Student: How does a binder grip a surface where greasy side chains, exposed backbone and charges of both signs lie side by side? That is the problem at this site on a PD(D/E)XK endonuclease domain-containing protein from Oscillospiraceae.

The target is: MHSSYFVLKNKEGKQAEQIVKDYLTGRGYTVQDVSEEQDNYQNDIDFIVQKDGRTSKIEVKLDTRLAKTQNIAFEDAFYLKDKETGQTETREGYYHYSQCDFLIFVSPADNSLYMVHFRKLKENEISLENCFKFVKFYSYTDRCQKRMRIVPVSTLKEKGLLSVFSYQ

The starting binder, a nanobody, is: QWQLVESGGGLVQAGGSLRLSCTASGFTVSNQDLGWYRQTAGNEREWVAFILGNGTTEYADSVKGRFTISRDNAKNTVYLQMNSLKPEDTAVYYCAAWVFEHFTLTIYWGQGTPVTVSS

Here is the predicted structure of the unmutated complex.
């Protein structure tokens, strides 16, 4: 399954970050771009944003299939095969290690931001255990097998974990 | 500060129709996620329909094809058109809004409007 379902991190990813930055700035948020900062536990954080003395960590993802599928897809695992030993190493996807407060999926197909309250989702993930569906495929960008953790937009909405905004 | 007020509930015979309204004050409904829930005595609230900030609509399987959610931004109002009503649609119907400000996602609820569908 080679599709646009799973977005590559590239030039389009930087454009998605700019869309989020412009949206939040236009709504009065102070946006600090930290996506290029060096090694620390916040490597996956794109923005530190603040308003009225409150601060949040934002991670941005581009998802070109979200408008059609109405599913949120998180990177769950990578399966890396060692050529010399033939052994498969499992590496965690960002679902397990991201320190963001909000994960914003940019959906250009419907000009929308799907904002997931990620910290709250992780705090409540036991109650969501049976709502996830897993899809495994070969990722040409990552050159390995990859598992995505998938949940319907409606499910996250019902649990108060997601809001959707038009950015145009 | 922020308020949702439902109206349009009442008694209707099976096969009939009702249109519920929910008017917001203190915030605008444009570019906001809005929804309808319903609740029978002794049970948790059940999701009925969403209209998302981008206009996308979703419905519970039990009402799909019979109910339609819509939004009128000029009137700051969300509607639920309920057609082909069944006795099992009897419930108190609640309007909900997801309002995101200052990194706080707040869910506002209306006080509810009762709907009774008689057989």

Tutor: It has to cover the nonpolar patches while giving buried polar groups a partner. All structures and binding effects here are computed predictions, not laboratory measurements. Numbering is sequential along each chain, and each step makes substitutions in the template, the best binder so far.

Student: Binder Phe50 in CDR2 rests on target Ser154, Lys157 and Glu158, and Phe103 in CDR3 on target Tyr29, Val49, Gln50, Ser56 and Phe102. Should we expect F50M with F103I to improve binding?

Tutor: No, expect a steep decline, with no reliable pose. Both sites may prefer flat rings, though either loss could be responsible.

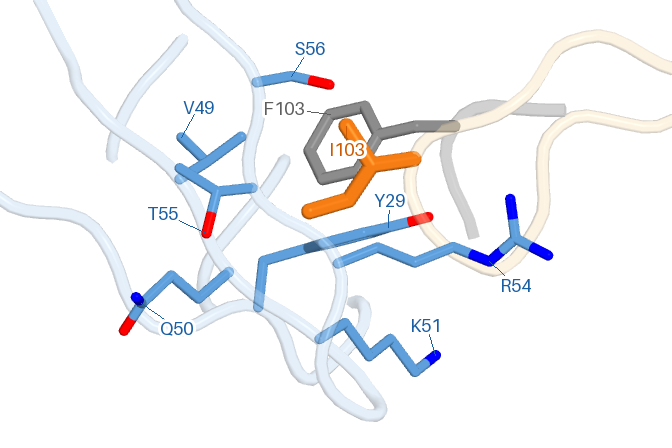
F103I near target Tyr29, Val49 and Ser56, with the old side chain gray, the new one orange and target residues blue. These views use one predicted model apiece and draw its polar contacts as dashes; the text counts only contacts that most of the models share.

Student: Binder Thr104 only grazes target Arg54. Is T104Y at least as good as the template?

Tutor: No, it is predicted to fall far short, and the binder cannot be placed confidently. The ring might crowd CDR3, but so faint a contact doesn't explain the result.

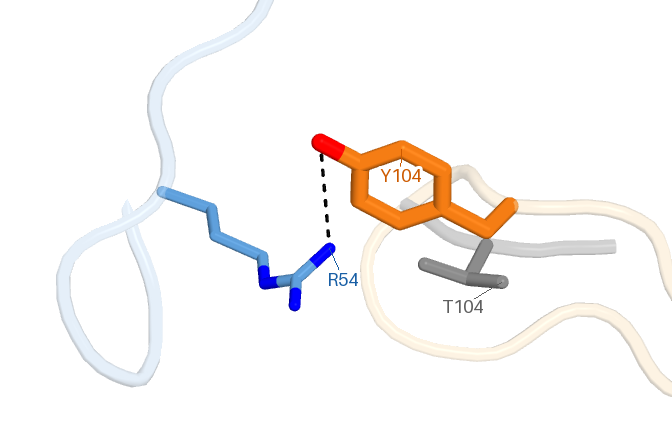
T104Y beside target Arg54.

Student: Binder Asp33 in CDR1 forms a salt bridge with target Lys157 and a hydrogen bond to the target's Val164 backbone. Binder His102 hydrogen-bonds to target Asp52. What do D33F and H102D do?

Tutor: They badly impair predicted binding, leaving no dependable pose. Phenylalanine can make neither of Asp33's polar bonds, a plausible cause, though the pair doesn't isolate it.

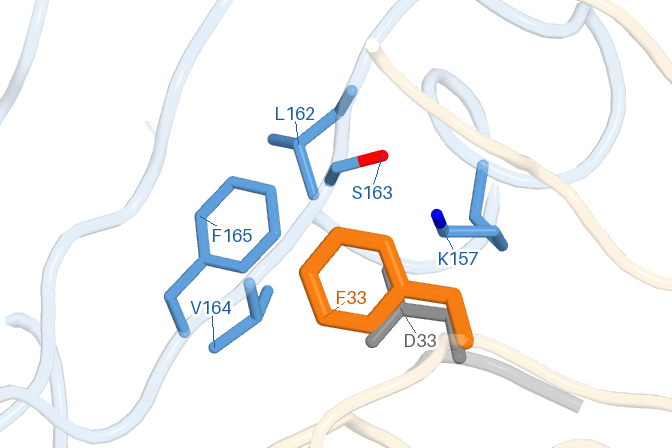
D33F, overlaid on the template's pose, near target Lys157 and Val164.

Student: Binder Leu52 lies against target Lys157 and Val164, His102 bonds to target Asp52, and Ile107 brushes target Gly160. Are L52V, H102Q and I107G together harmful or helpful?

Tutor: Very harmful, the model suggests, and no clear pose emerges. Valine's shorter reach or glycine's flexibility could contribute, but the effects can't be separated.

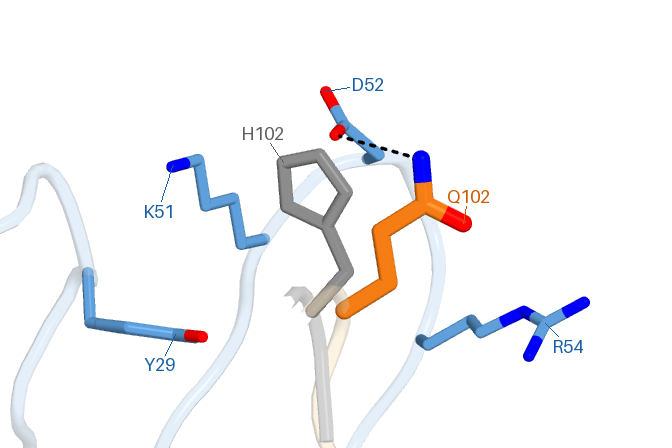
H102Q near target Lys51, Asp52 and Arg54.

Student: Return to binder Phe50, on the target helix bearing Lys157, and binder Phe103, by target Tyr29 and Val49. Which binds more tightly, the template or F50W with F103Q?

Tutor: The template, by a wide predicted margin. The variant's placement is uncertain. Tryptophan may be too bulky for the helix, or glutamine too polar to replace a ring.

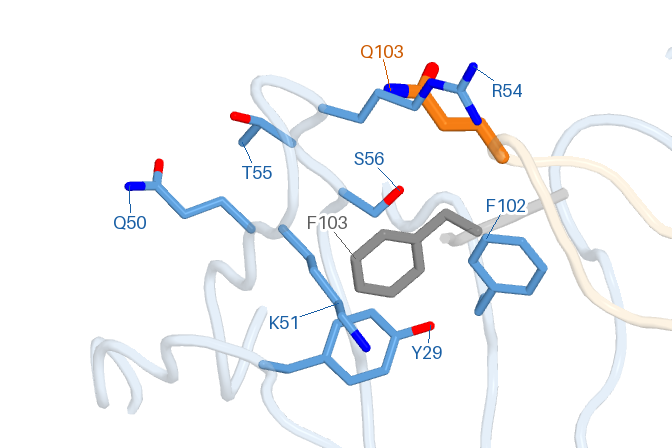
F103Q, overlaid on the template's pose, near target Tyr29, Ser56 and Phe102.

Student: Binder Leu105 in CDR3 sits against target Ser163. If we introduce L105I, should we expect a gain?

Tutor: Yes, an improvement is expected, and this becomes the template. Ile105 meets target Phe102, Leu161 and Leu162, so branching nearer the backbone may steer it toward more hydrophobic neighbours. Elsewhere, binder His102 gains contact with target Arg54, while binder Asn31 loses its hydrogen bond to the target's Ser166 backbone.

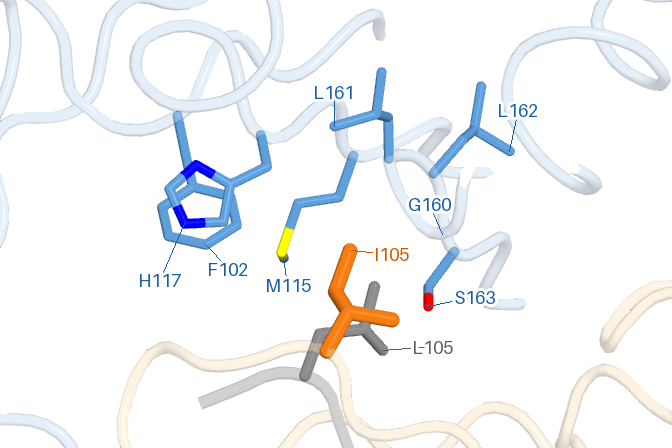
L105I among target Phe102, Leu161, Leu162 and Ser163.

Student: Binder Thr56 skims target Gln70, Phe100 nestles against target Phe102, Met115 and Phe165, and Phe103 covers the patch around target Tyr29. Does T56S with F100M and F103L at least match the template?

Tutor: No, the prediction puts it far below, without a trustworthy pose. Both CDR3 replacements remain hydrophobic, hinting that ring shape matters too, although T56S can't be excluded.

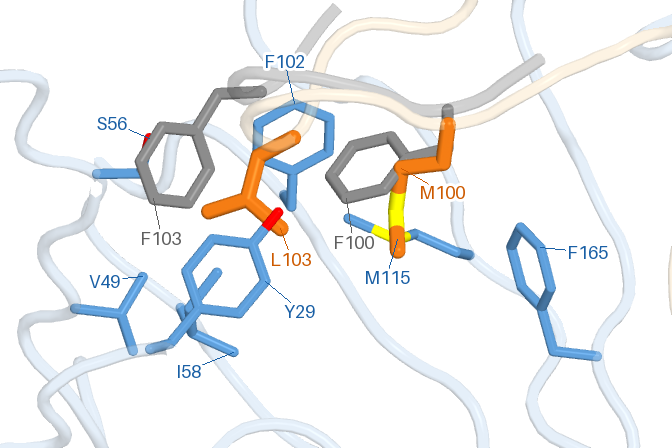
F103L and F100M near target Tyr29, Val49, Phe102, Met115 and Phe165.

Student: Binder Glu58 in CDR2 just reaches target Gln70, and Thr104 lightly touches target Arg54 and Phe102. Explain what E58L with T104E does.

Tutor: The pair enhances predicted binding, and both are carried forward. Leu58 settles against target Gln70, Val153 and Ser154, plausibly adding nonpolar burial. Glu104 only grazes target His117, Arg119 and Lys120, though that basic neighbourhood may suit an acid. Neither earns the credit alone.

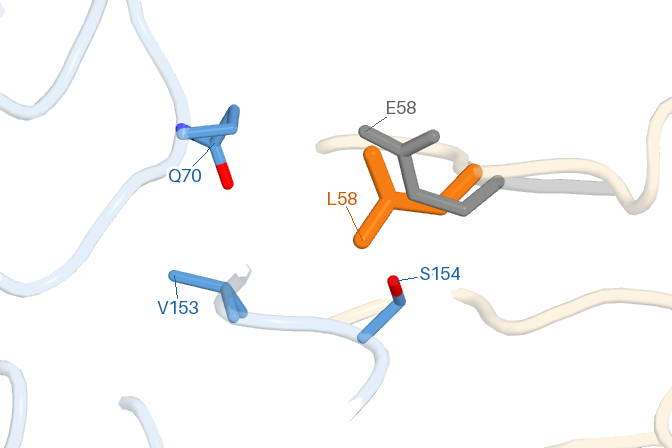
E58L beside target Gln70, Val153 and Ser154.

Student: Binder Asp33 still holds target Lys157 and Val164, while binder Gly53 scarcely meets target Val164 and Ser166. Does D33W with G53K help or harm?

Tutor: It does great harm in the model, which finds no convincing pose. Tryptophan cannot keep the salt bridge, and either larger side chain might crowd the target strand.

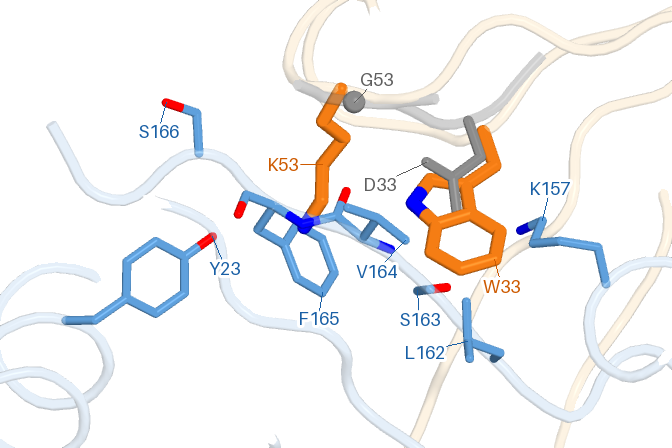
D33W and G53K, overlaid on the template's pose, near target Lys157, Val164 and Ser166.

Student: Binder Ile105 now leans on target Leu161 and Leu162. Which holds the target more tightly, I105D or the template?

Tutor: The template is predicted to, by far, and the variant has no settled pose. A carboxylate probably pays heavily for shedding water beside those leucines.

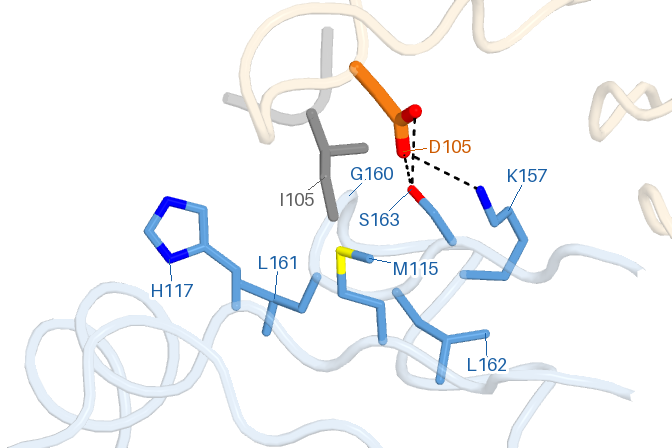
I105D near target Leu161 and Leu162.

Student: Binder Ile107 makes only glancing contact with target Gly160. Should we expect I107H to be an improvement?

Tutor: No, expect a large decline and an unreliable pose. That marginal contact doesn't account for so large an effect.

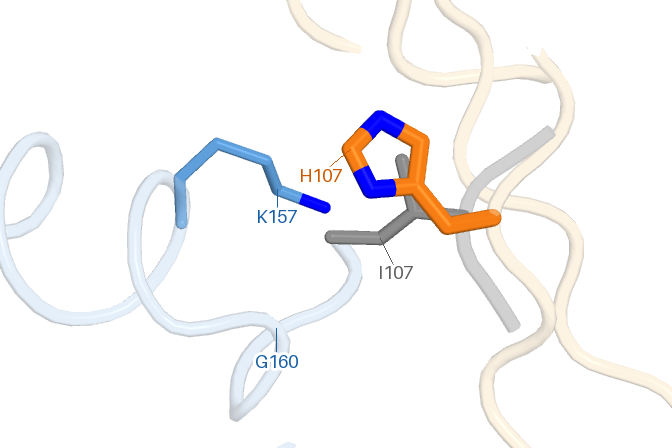
I107H near target Lys157 and Gly160.

Student: Binder Asn31 skims target Val164, Phe165 and Ser166, Asp33 pairs with target Lys157, and Ile105 touches target Leu161 and Leu162. I need something as good as the template. Does N31W with D33T and I105N clear that bar?

Tutor: No, it is predicted to miss badly, with no credible placement. Losing the charge at binder position 33 or making 105 polar could each hurt, as could tryptophan's bulk.

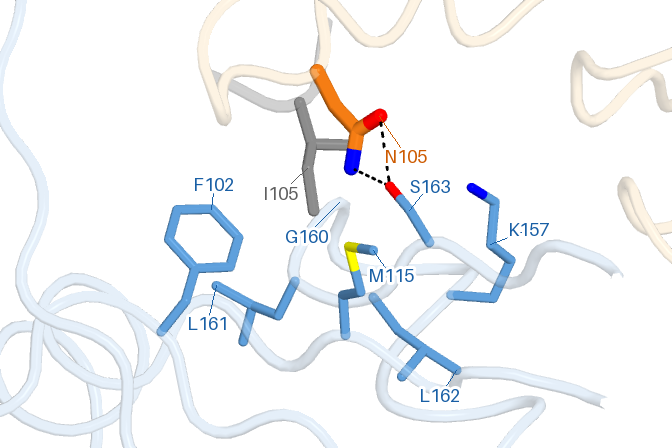
I105N near target Phe102, Leu161 and Leu162.

Student: Binder His102 lies against target Arg54, with a backbone hydrogen bond to it. Ile105 contacts the two target leucines, and Ile107 brushes target Gly160. What do H102D, I105L and I107K do together?

Tutor: They strengthen modelled binding, and all three enter the template. Binder Asp102 forms a salt bridge with target Lys51 and backbone hydrogen bonds with target Tyr29 and Arg54, although it sits near the like charge of target Asp52. The restored Leu105 rests on target Gly160, and Lys107 just reaches target Glu158. Binder Asp33 loses its packing against target Val164 but keeps the hydrogen bond. The new polar contacts may outweigh the repulsion, but no substitution is isolated. H102D also appears in the decline with D33F, which shows why a group's result can't be assigned to each member.

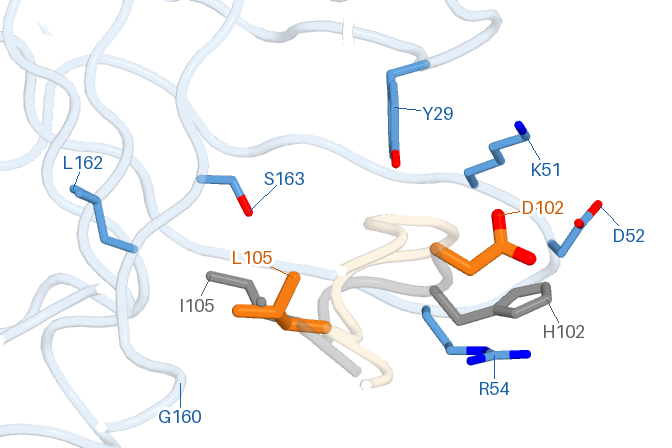
I105L and H102D with target Tyr29, Lys51, Asp52, Arg54 and Gly160.

Student: Binder Asp33 and Leu52 both engage target Lys157 and Val164, and binder Asn54 hydrogen-bonds to target Asp110, Ser112 and Tyr114. Is D33Q with L52I and N54W helpful or harmful?

Tutor: Severely harmful, by prediction, with the pose left unresolved. Glutamine lacks the charge for a salt bridge, and tryptophan is unlikely to reproduce asparagine's compact hydrogen-bond network. Isoleucine's share is unknown.

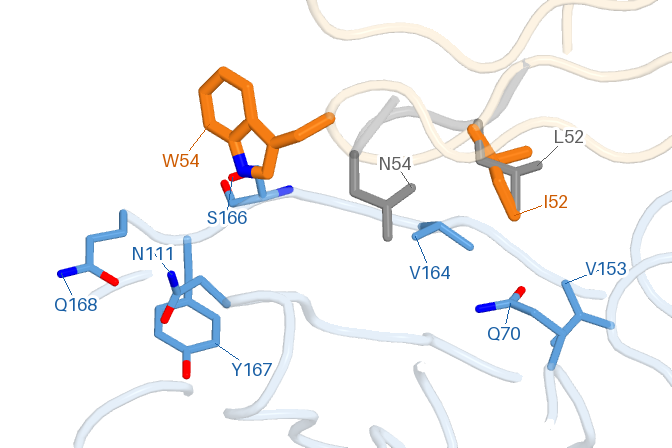
N54W and L52I, overlaid on the template's pose, near target Asn111, Val164 and Ser166.

Student: Binder Phe100 sits among target Phe102, Met115 and Phe165. Compare F100K with the template: which binds more tightly?

Tutor: The template, by a large computed margin. Lys100 lies along target Ser163 and Phe165 and hydrogen-bonds to the target's Val164 backbone, but leaves target Phe102 and Met115. Binder Phe103 picks up target Leu24, Ile58 and Met115, while binder Asp102 loses its bond to target Arg54 and Leu105 leaves target Gly160. The rearranged loop apparently can't make up for removing a ring from that hydrophobic patch.

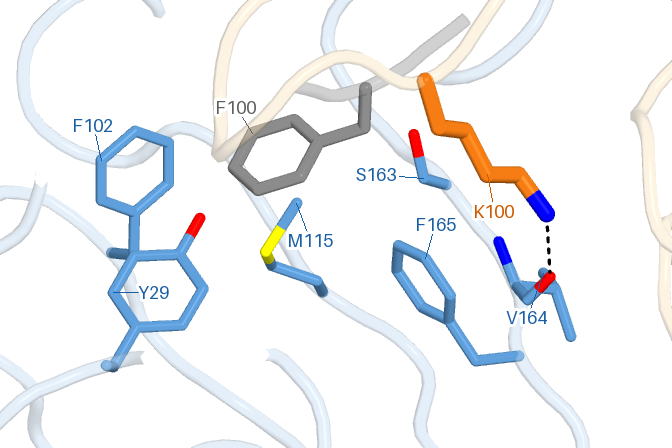
F100K near target Phe102, Met115, Val164 and Phe165.

Student: Binder Trp98 in CDR3 presses on target Lys157, the partner of binder Asp33. Should we expect better binding from D33L with W98I?

Tutor: No, expect a sharp drop and no well-defined pose. The target lysine would lose both a countercharge and an aromatic neighbour, and either might matter.

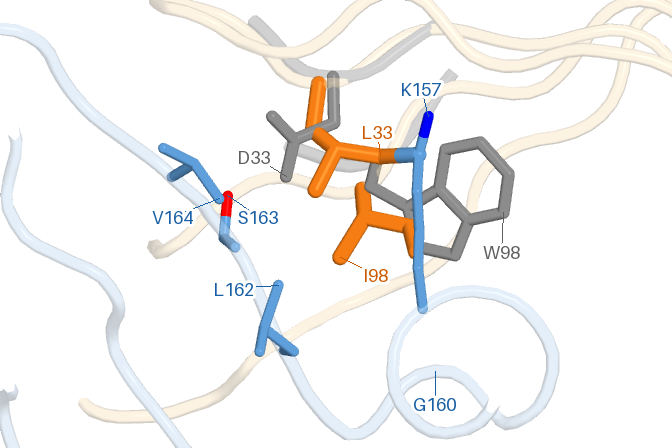
D33L and W98I near target Lys157 and Val164.

Student: Binder Phe50 covers target Ser154, Lys157 and Glu158, Phe100 occupies the patch around target Met115, and Asp102 pairs with target Lys51. Does F50N with F100D and D102V measure up to the template?

Tutor: No, its predicted binding falls far short. Asn50 keeps only target Lys157. Asp100 touches target Phe165, hydrogen-bonds to target Tyr23 and forms a salt bridge with target Arg27. Val102 contacts target Tyr29, Ile58, Phe102 and Met115, with backbone hydrogen bonds to target Tyr29 and Ser56. Binder Leu105 trades target Gly160 for His117 and Leu161, and binder Leu58 loses target Gln70 and Val153. The new contacts seemingly don't repay the missing rings and looser CDR2 packing.

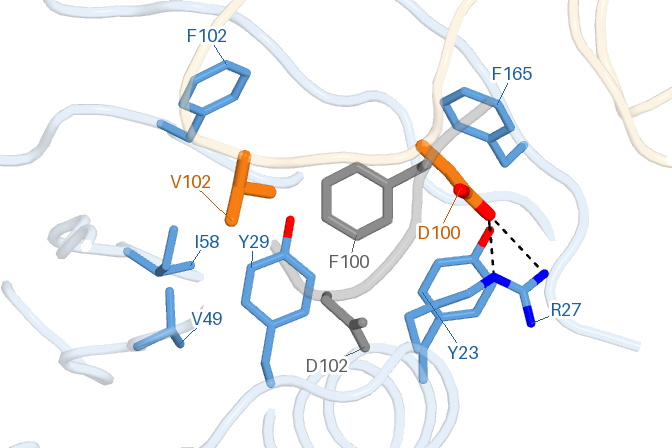
D102V and F100D, with the template overlaid on the variant's pose, near target Tyr23, Arg27, Tyr29 and Phe102.

Student: Which design comes out best overall?

Tutor: The template carrying E58L, H102D, T104E and I107K, with binder position 105 back to leucine. It is predicted to bind far better than the start, with a confidently modelled interface.

Its sequence is: QWQLVESGGGLVQAGGSLRLSCTASGFTVSNQDLGWYRQTAGNEREWVAFILGNGTTLYADSVKGRFTISRDNAKNTVYLQMNSLKPEDTAVYYCAAWVFEDFELTKYWGQGTPVTVSS

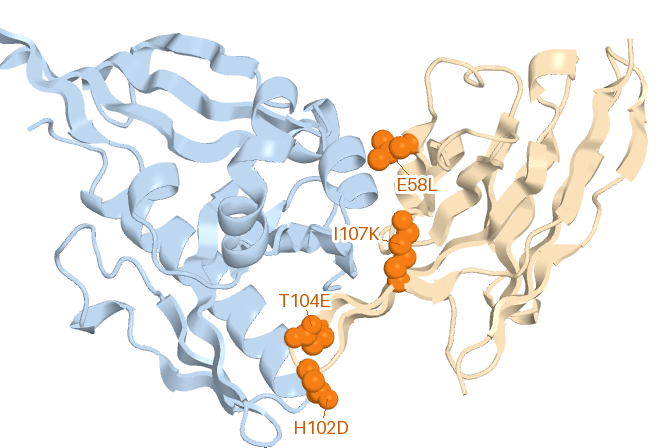
The whole final complex, with the target pale blue, the binder pale orange and side chains that differ from the start as orange spheres.

Student: So what does this target want from a binder?

Tutor: The predictions favor surrounding target Lys157 with binder Asp33, Phe50, Leu52 and Trp98, the aspartate supplying a countercharge and bonding to the target's Val164 backbone. They favor aromatic rings at binder positions 100 and 103, over the patches around target Met115 and Tyr29, and a small hydrogen-bonding residue at binder position 54. Of these, only Phe100 is changed alone, so the others rest on contacts and grouped substitutions.

Around that core, they favor hydrophobic cover from binder Trp47 and Leu58 near target Ser154, and leucine or isoleucine at binder position 105. Binder Asp102, Glu104 and Lys107 each sit near an opposite target charge, though their separate worth is unknown. The predictions argue against removing the binder's Asp33 or its interface rings, and against lysine at 100, tyrosine at 104, aspartate at 105 or histidine at 107. Even a position that hardly touches the target isn't necessarily free to change.